# Shaping a nanobody against a GntR family regulator

The target is a GntR family transcriptional regulator from Bacillota.

Target sequence: MEYIDNIPIYLQIKEILYHKIITHEYELGSQLPSVRQLAVLFSANSNTVQKSLKEMTEEKIIITQRGKGNFVTTDGDVIDRLRSQIVKNTLDETYDKLHALKMNDNEIIASFINYVKERTNYHE

Starting nanobody, numbered sequentially along the chain: QVQLQESGGGLVQAGGSLRLSCAASRSISAFKLINWYRQPPGMQRELVATITSFGRANYADSVKGRFTISRDRARNTVYLQMNSLKPEDTGVYYCNAIRWFLATGQSYDYWGQGTQVTVSS

The predicted pose of the binder on its target:
């Protein structure tokens, strides 16, 4: 696991867990790996993993049950909002990169429409 | 490309309040972390408050309970509400915004010019 320098590791762990949840690698209501297992998976100390999970519990994305572990929320609306936020962040990144190539908004829109049409028609 | 502009600093008596603003030239939703730092006279710059793109705030112990960081997506601005100000809060306050992309390993770090806060006894 390789982390970006100068970004708190617990925030990067949160981002990884968000993606695993919104892609259904961790399903709604399912039990997450233990703190110890996540510490091994992320090559991070348990305190850092615990901080990530504590914050996600306060965000209502994770439900912590003492003696039983951590679970993904059963509240699909919470996860839908999380997914929308991450999609928006991805769109912002793409927009900035295309704008840096001097594409105006109309050119960006047309390029995405054409790109999606091409991919949708690809079936072989 | 991205510009951050702080405002709202000034001279205030101890016990008073100030509200700092950090306005971004682009959407603040692109930044995963927005921070307020301060640099007291003759000292190193220090972290004061942090807010994530999902609205979670964290504070330095020295300002907990007195300062509140918040964001306004509609105005593309992050605020630092500073109450019960002390002379020790004197310094230049800087807005810092960070975006990163785990898939590429890239990060981008932007700083404002700073705004002076002076708290007199």
């Amino acid at each position: 696991m390789e982390y970006i320098d100068n970004i708190p590791i617990y925030l990067q762990i949160k981002e990884i867990l968000y993606h695993k949840i919104i892609t259904h690698e961790y399903e709604l209501g399912s039990q997450l790996p233990s703190v110890r297992q996540l510490a091994v998976l992320f090559s991070a100390n348990s305190n850092t993993v615990q901080k990530s999970l504590k914050e996600m519990t306060e965000e209502k994305i994770i439900i912590t049950q003492r003696g039983k572990g951590n679970f993904v929320t059963t509240d699909g609306d919470v996860i839908d909002r999380l997914r929308s936020q991450i999609v928006k962040n991805t769109l912002d990144e793409t927009y900035d990169k295309l704008h840096a190539l001097k594409m105006n908004d109309n050119e960006i829109i047309a390029s995405f429409i054409n790109y999606v049409k091409e991919r949708t028609n690809y079936h072989e | 490309q991205v510009q951050l502009q702080e405002s709202g600093g000034g001279l205030v008596q101890a016990g008073g309040s100030l509200r700092l603003s950090c306005a971004a030239s682009r959407s603040i939703s692109a930044f995963k972390l927005i921070n307020w730092y301060r640099q007291p006279p003759g000292m190193q710059r220090e972290l004061v408050a942090t807010i994530t793109s999902f609205g979670r705030a964290n504070y330095a112990d020295s300002v907990k309970g007195r300062f509140t960081i918040s964001r306004d997506r509609a105005r593309n601005t992050v605020y630092l509400q500073m109450n019960s100000l002390k002379p020790e809060d004197t310094g230049v306050y800087y807005c810092n915004a960070i975006r990163w992309f785990l898939a590429t390993g890239q990060s981008y770090d932007y700083w404002g010019q700073g705004t002076q806060v002076t708290v007199s006894s």

All structures and binding effects here are computed, not measured.

## 1. What does R56P/W100Y/F101Y/Q106E do?

Prediction: Expected affinity is about level with the starting design, which stays the reference. Proline gives up salt bridges to target E55, E58 and E59, while binder E106 gains one to target K97. Binder Y100 loses target L11 but preserves the hydrogen bond to E15. Gains and losses may cancel.

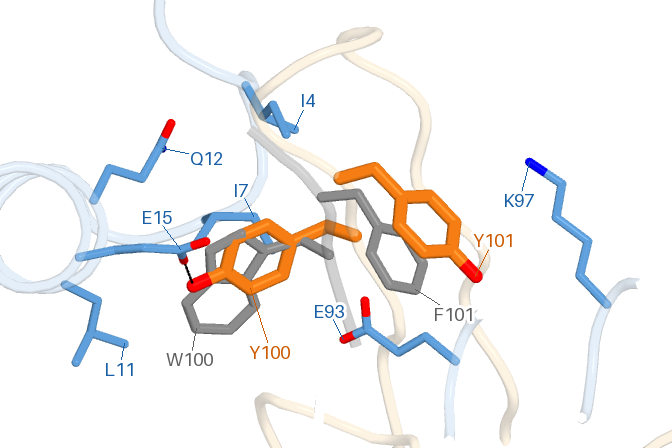
W100Y/F101Y near target I4, E15 and E93, with old side chains gray, new ones orange and target residues blue. Each close-up shows one of several predicted models, with close polar atoms joined by dashes; some don't hold up in repeat predictions, and the text doesn't count them.

## 2. How does T52I/F54V fare?

Prediction: It scores below the reference. In CDR2, phenylalanine rests against target Y18, L82 and Q85, whereas valine here meets E59 instead. Isoleucine only grazes the target, apparently too little to compensate.

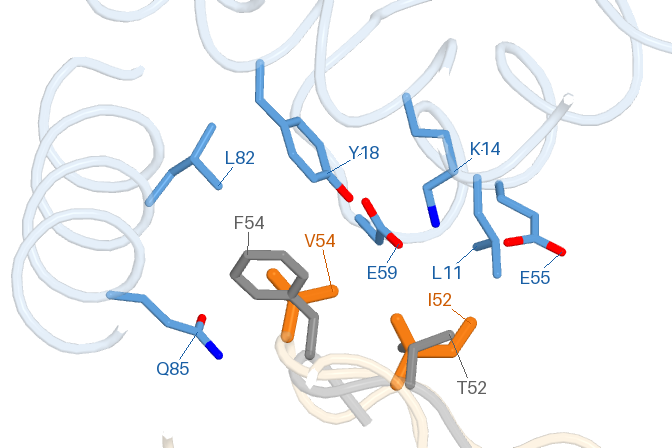
T52I/F54V near target Y18, E59, L82 and Q85.

## 3. What follows from K32R/N58K/F101Y/G105S?

Prediction: Modelled affinity falls sharply, and no reliable binding arrangement emerges. Binder K32 normally forms a salt bridge with target E15. Arginine keeps the charge but may fit poorly, though any of these substitutions could be responsible.

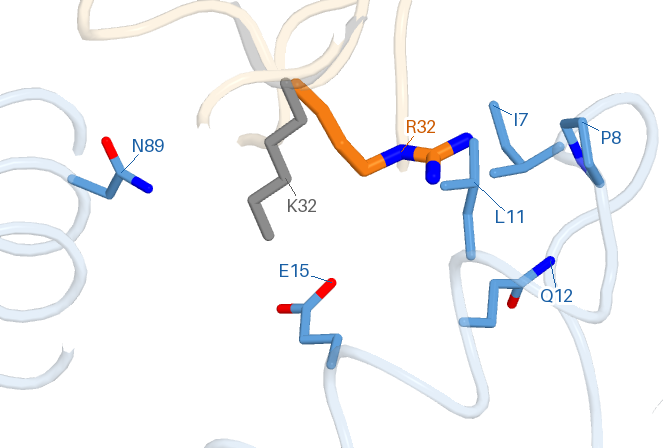
K32R laid onto the reference pose, near target L11, Q12 and E15.

## 4. Does R56H/R99S change binding?

Prediction: It scores about the same as the reference. Histidine replaces arginine's salt bridges with a hydrogen bond to target E58, and serine loses the bridge to target D96, which binder R26 now touches. Those charge pairs seem dispensable.

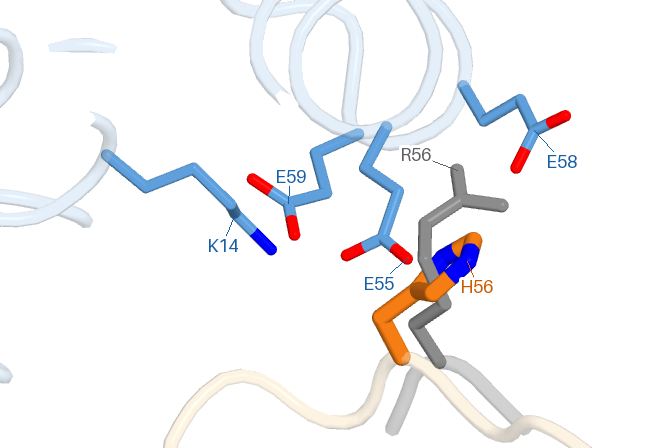
R56H beside target E55, E58 and E59.

## 5. What happens with L102R/G105P?

Prediction: Binding is far less likely, by the model, and the nanobody's placement becomes uncertain. Binder L102 nestles among target I4, Q12, E15 and I16. A long, charged arginine may not suit that space, and proline could distort CDR3.

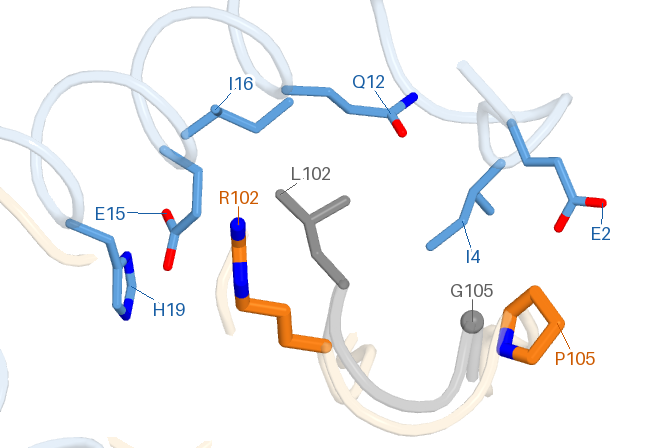
L102R/G105P near target I4, Q12, E15 and I16.

## 6. How does F54V/R56F compare?

Prediction: It is expected to enhance affinity and becomes the reference. Binder F56 lies against target E55, E58 and E59 without arginine's salt bridges or its like-charge encounter with target K14. Unlike in trial 2, binder V54 retains target Y18, L82 and Q85, suggesting that its fit depends on its neighbours.

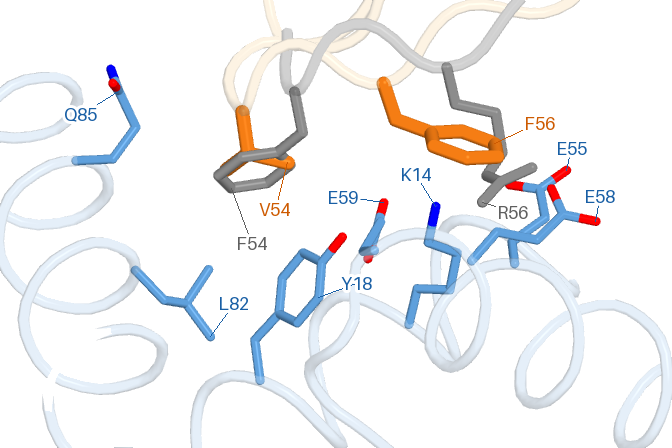
F54V/R56F among target K14, Y18, E55, E59 and L82.

## 7. What is the effect of S53L/W100M?

Prediction: It scores far below the reference, with no dependable complex. Leucine cannot reproduce serine's side-chain hydrogen bond to target N89. Methionine lacks the tryptophan ring that covers target I4, I7 and L11 and hydrogen-bonds to E15. Either loss could matter.

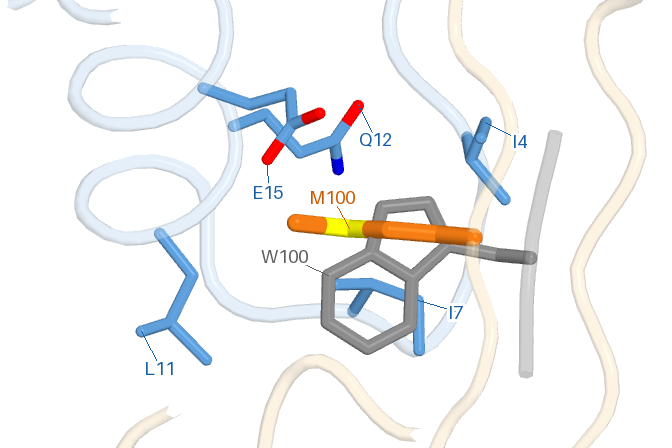
W100M beside target I4, I7, L11 and E15.

## 8. Where does G105L/Q106S land?

Prediction: It scores above the reference and replaces it. Glycine only brushes target I4, but leucine reaches across E2, Y3 and I4. Binder position 106 remains peripheral, so the added nonpolar packing is the likelier cause, although the substitutions are not tested separately.

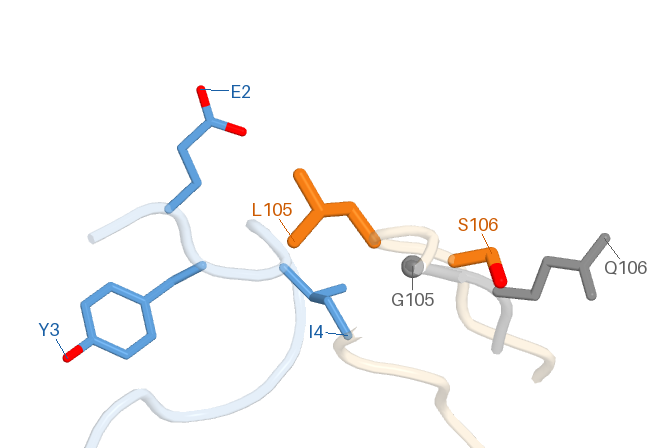
G105L/Q106S beside target E2, Y3 and I4.

## 9. What does F56P/S107T do?

Prediction: It is expected to reduce affinity greatly. Proline loses the ring's contact with target E58, and threonine loses serine's hydrogen bond to target N6 and its close fit against I7. Since trial 1 tolerates proline in place of arginine, proline itself may not be the whole problem.

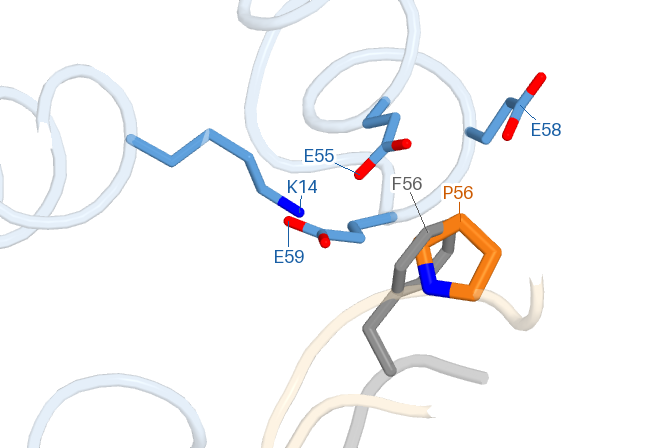
F56P near target E55, E58 and E59.

## 10. How does F56K/L102N fare?

Prediction: Computed affinity falls steeply, and the nanobody cannot be placed reliably. Lysine may restore a positive charge near target K14, while asparagine puts a polar amide where leucine meets target I4 and I16. Both plausibly sacrifice nonpolar packing.

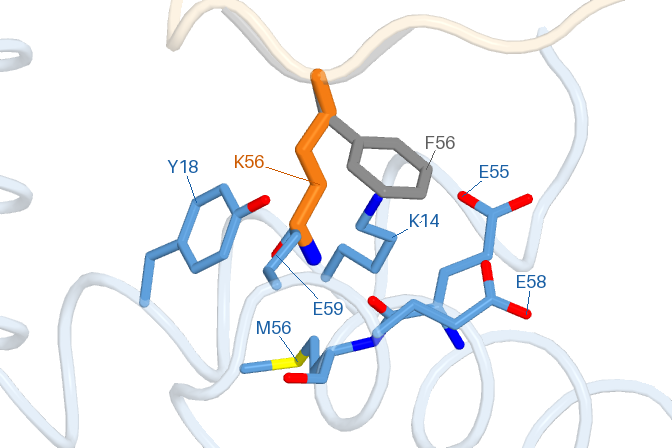
F56K laid onto the reference pose, near target K14, E55 and E59.

## 11. What comes of A30V/F101P/L102H/S107N?

Prediction: It scores far below the reference. The nanobody shifts, and its H102 and N107 make no lasting contact, abandoning target I4, N6 and their neighbours. Binder K32 also loses its salt bridge to target E15. Disturbing CDR3 appears to unsettle the wider interface.

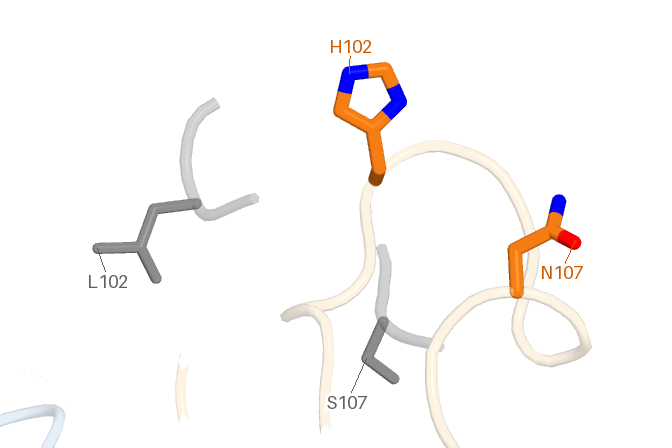
L102H/S107N, with the old binder laid onto the new pose and no target residue close enough to draw.

## 12. Does K32H/W100R alter binding?

Prediction: The pair is predicted to impair binding severely, leaving no trustworthy pose. Both original side chains engage target E15. Histidine is shorter than lysine and mostly neutral, while arginine probably replaces tryptophan poorly against nonpolar target I4, I7 and L11.

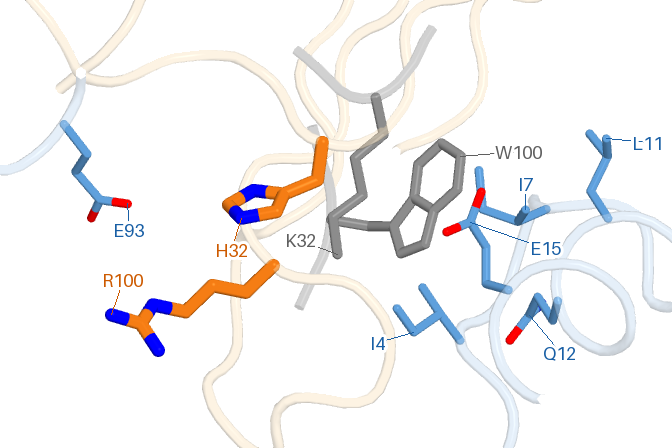
K32H/W100R near target I4, I7, L11 and E15.

## 13. What about A30K/F56A/S106Y/S107N?

Prediction: By the model, it is much less likely to bind, and its position is unresolved. Alanine removes the ring lying against the target's glutamates, and asparagine may not reproduce serine's hydrogen bond to target N6. No single cause can be isolated.

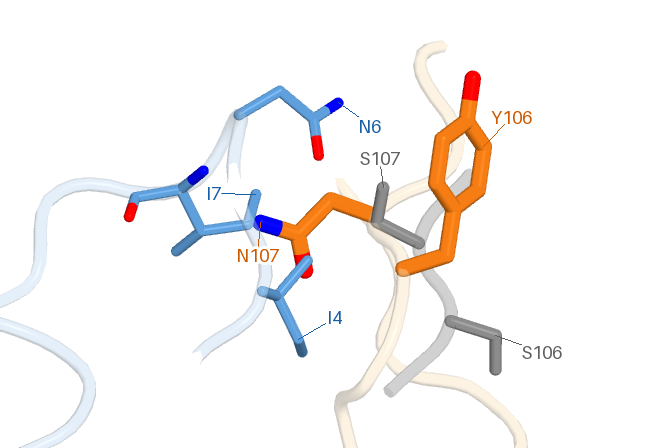
S106Y/S107N laid onto the reference pose, near target I4, N6 and I7.

## 14. How does I34M/S53N/F101S/D109S compare?

Prediction: Expected affinity rises, making this the reference. Binder N53 keeps the backbone hydrogen bond to target N89, and its longer amide side chain adds packing and further hydrogen bonding there. That may explain the gain, though the other substitutions, which make little or no contact, could act indirectly.

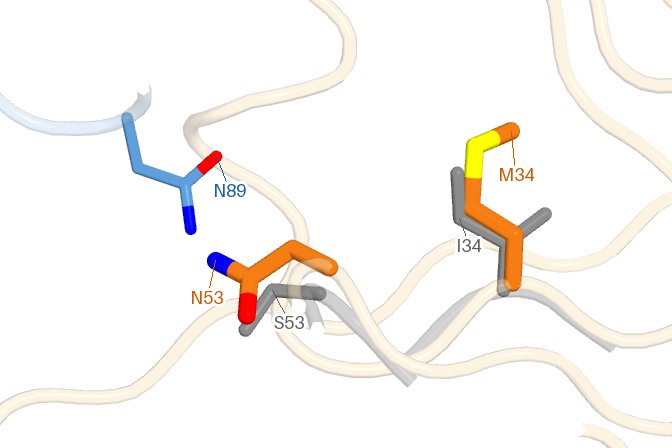
I34M/S53N, with target N89.

## 15. What follows from K32R/N53P/L105I/S107Y?

Prediction: It scores far below the reference, without a credible bound structure. Proline cannot make asparagine's side-chain bond to target N89, and tyrosine may crowd target N6 and I7. K32R again accompanies a large drop, but is never tested alone.

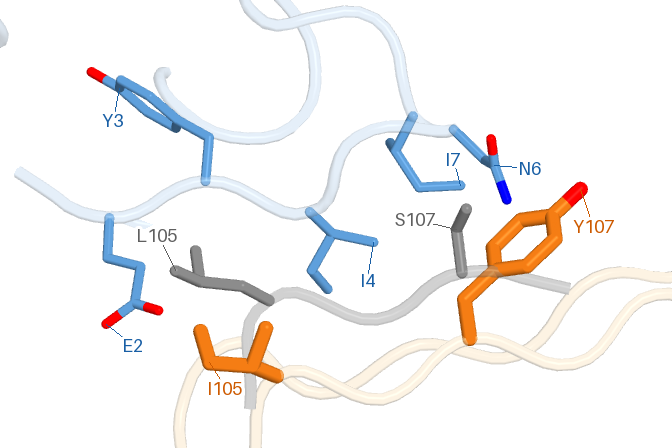
L105I/S107Y beside target E2, Y3, I4, N6 and I7.

## 16. What is the effect of S27N/L105K?

Prediction: It is expected to reduce affinity. Asparagine gains hydrogen bonds to target D96 and the D92 backbone, and lysine forms a salt bridge with target E2. However, leucine's packing against target Y3 and I4 disappears, and the new polar contacts apparently cannot repay it.

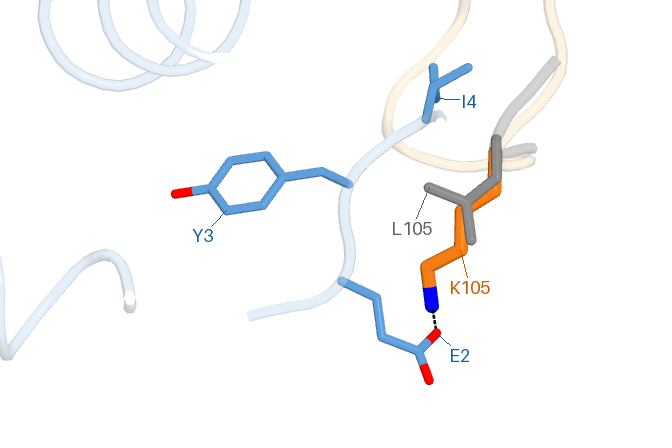
L105K beside target E2, Y3 and I4.

## 17. Where does F56H/I98V land?

Prediction: Modelled affinity falls. Histidine hydrogen-bonds to target E58 and E59 but loses I61, while binder position 98 still only skims target I7. Binder V54 also loses target L82, and binder N53 loses a hydrogen bond to target N89, suggesting a poorer CDR2 fit.

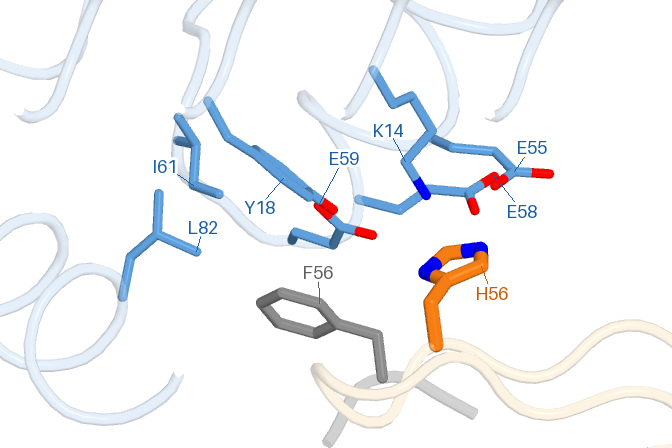
F56H among target E55, E58, E59 and I61.

## 18. What happens with S29H/I98W?

Prediction: It scores below the reference. Tryptophan adds packing against target N6 and I7, but histidine loses serine's hydrogen bond to target D92 and its contact with N89. Binder N53 also loses a bond to that asparagine, so the added bulk may displace neighbouring contacts.

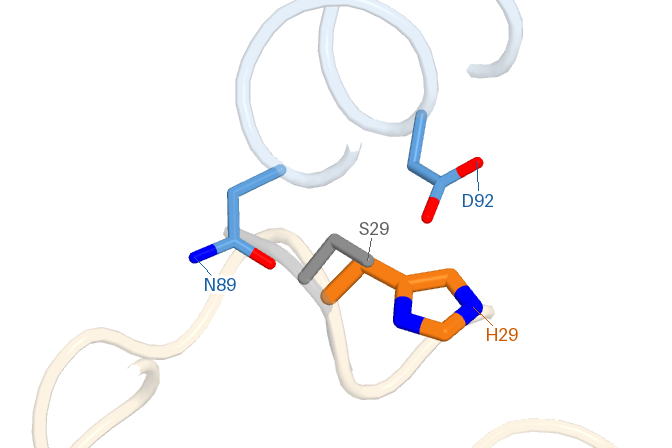
S29H beside target N89 and D92.

## What this target wants from a binder

The best design comes from trial 14 and carries I34M/S53N/F54V/R56F/F101S/G105L/Q106S/D109S. It scores far above the start, with a confidently predicted interface.

Final sequence: QVQLQESGGGLVQAGGSLRLSCAASRSISAFKLMNWYRQPPGMQRELVATITNVGFANYADSVKGRFTISRDRARNTVYLQMNSLKPEDTGVYYCNAIRWSLATLSSYSYWGQGTQVTVSS

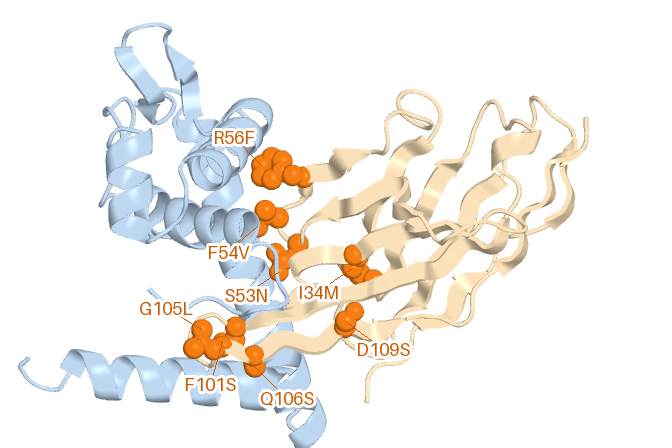
The final complex, with the target pale blue, the binder pale orange and side chains that differ from the start as orange spheres.

The predictions favor nonpolar CDR3 side chains against the target's N-terminal region. Binder W100 covers target I4, I7 and L11, binder L102 reaches I16, and binder L105 spans E2 to I4. In CDR2, they favor V54 against target Y18, L82 and Q85, paired with aromatic F56 against target E59 and I61.

The favored polar contacts are specific. Binder K32 and W100 engage target E15, binder N53 offers an amide to target N89, and small serines at binder positions 29 and 107 hydrogen-bond to target D92 and N6, respectively. Framework R71 and R73 both reach target Q85.

Because substitutions come in groups, individual preferences remain inferences. Still, the predictions argue against charged or polar replacements for binder L102 and L105, larger residues at 29 and 107, and loss of the aromatic ring at 100. Even on this acidic surface, they favor keeping close packing over trading it for salt bridges or hydrogen bonds.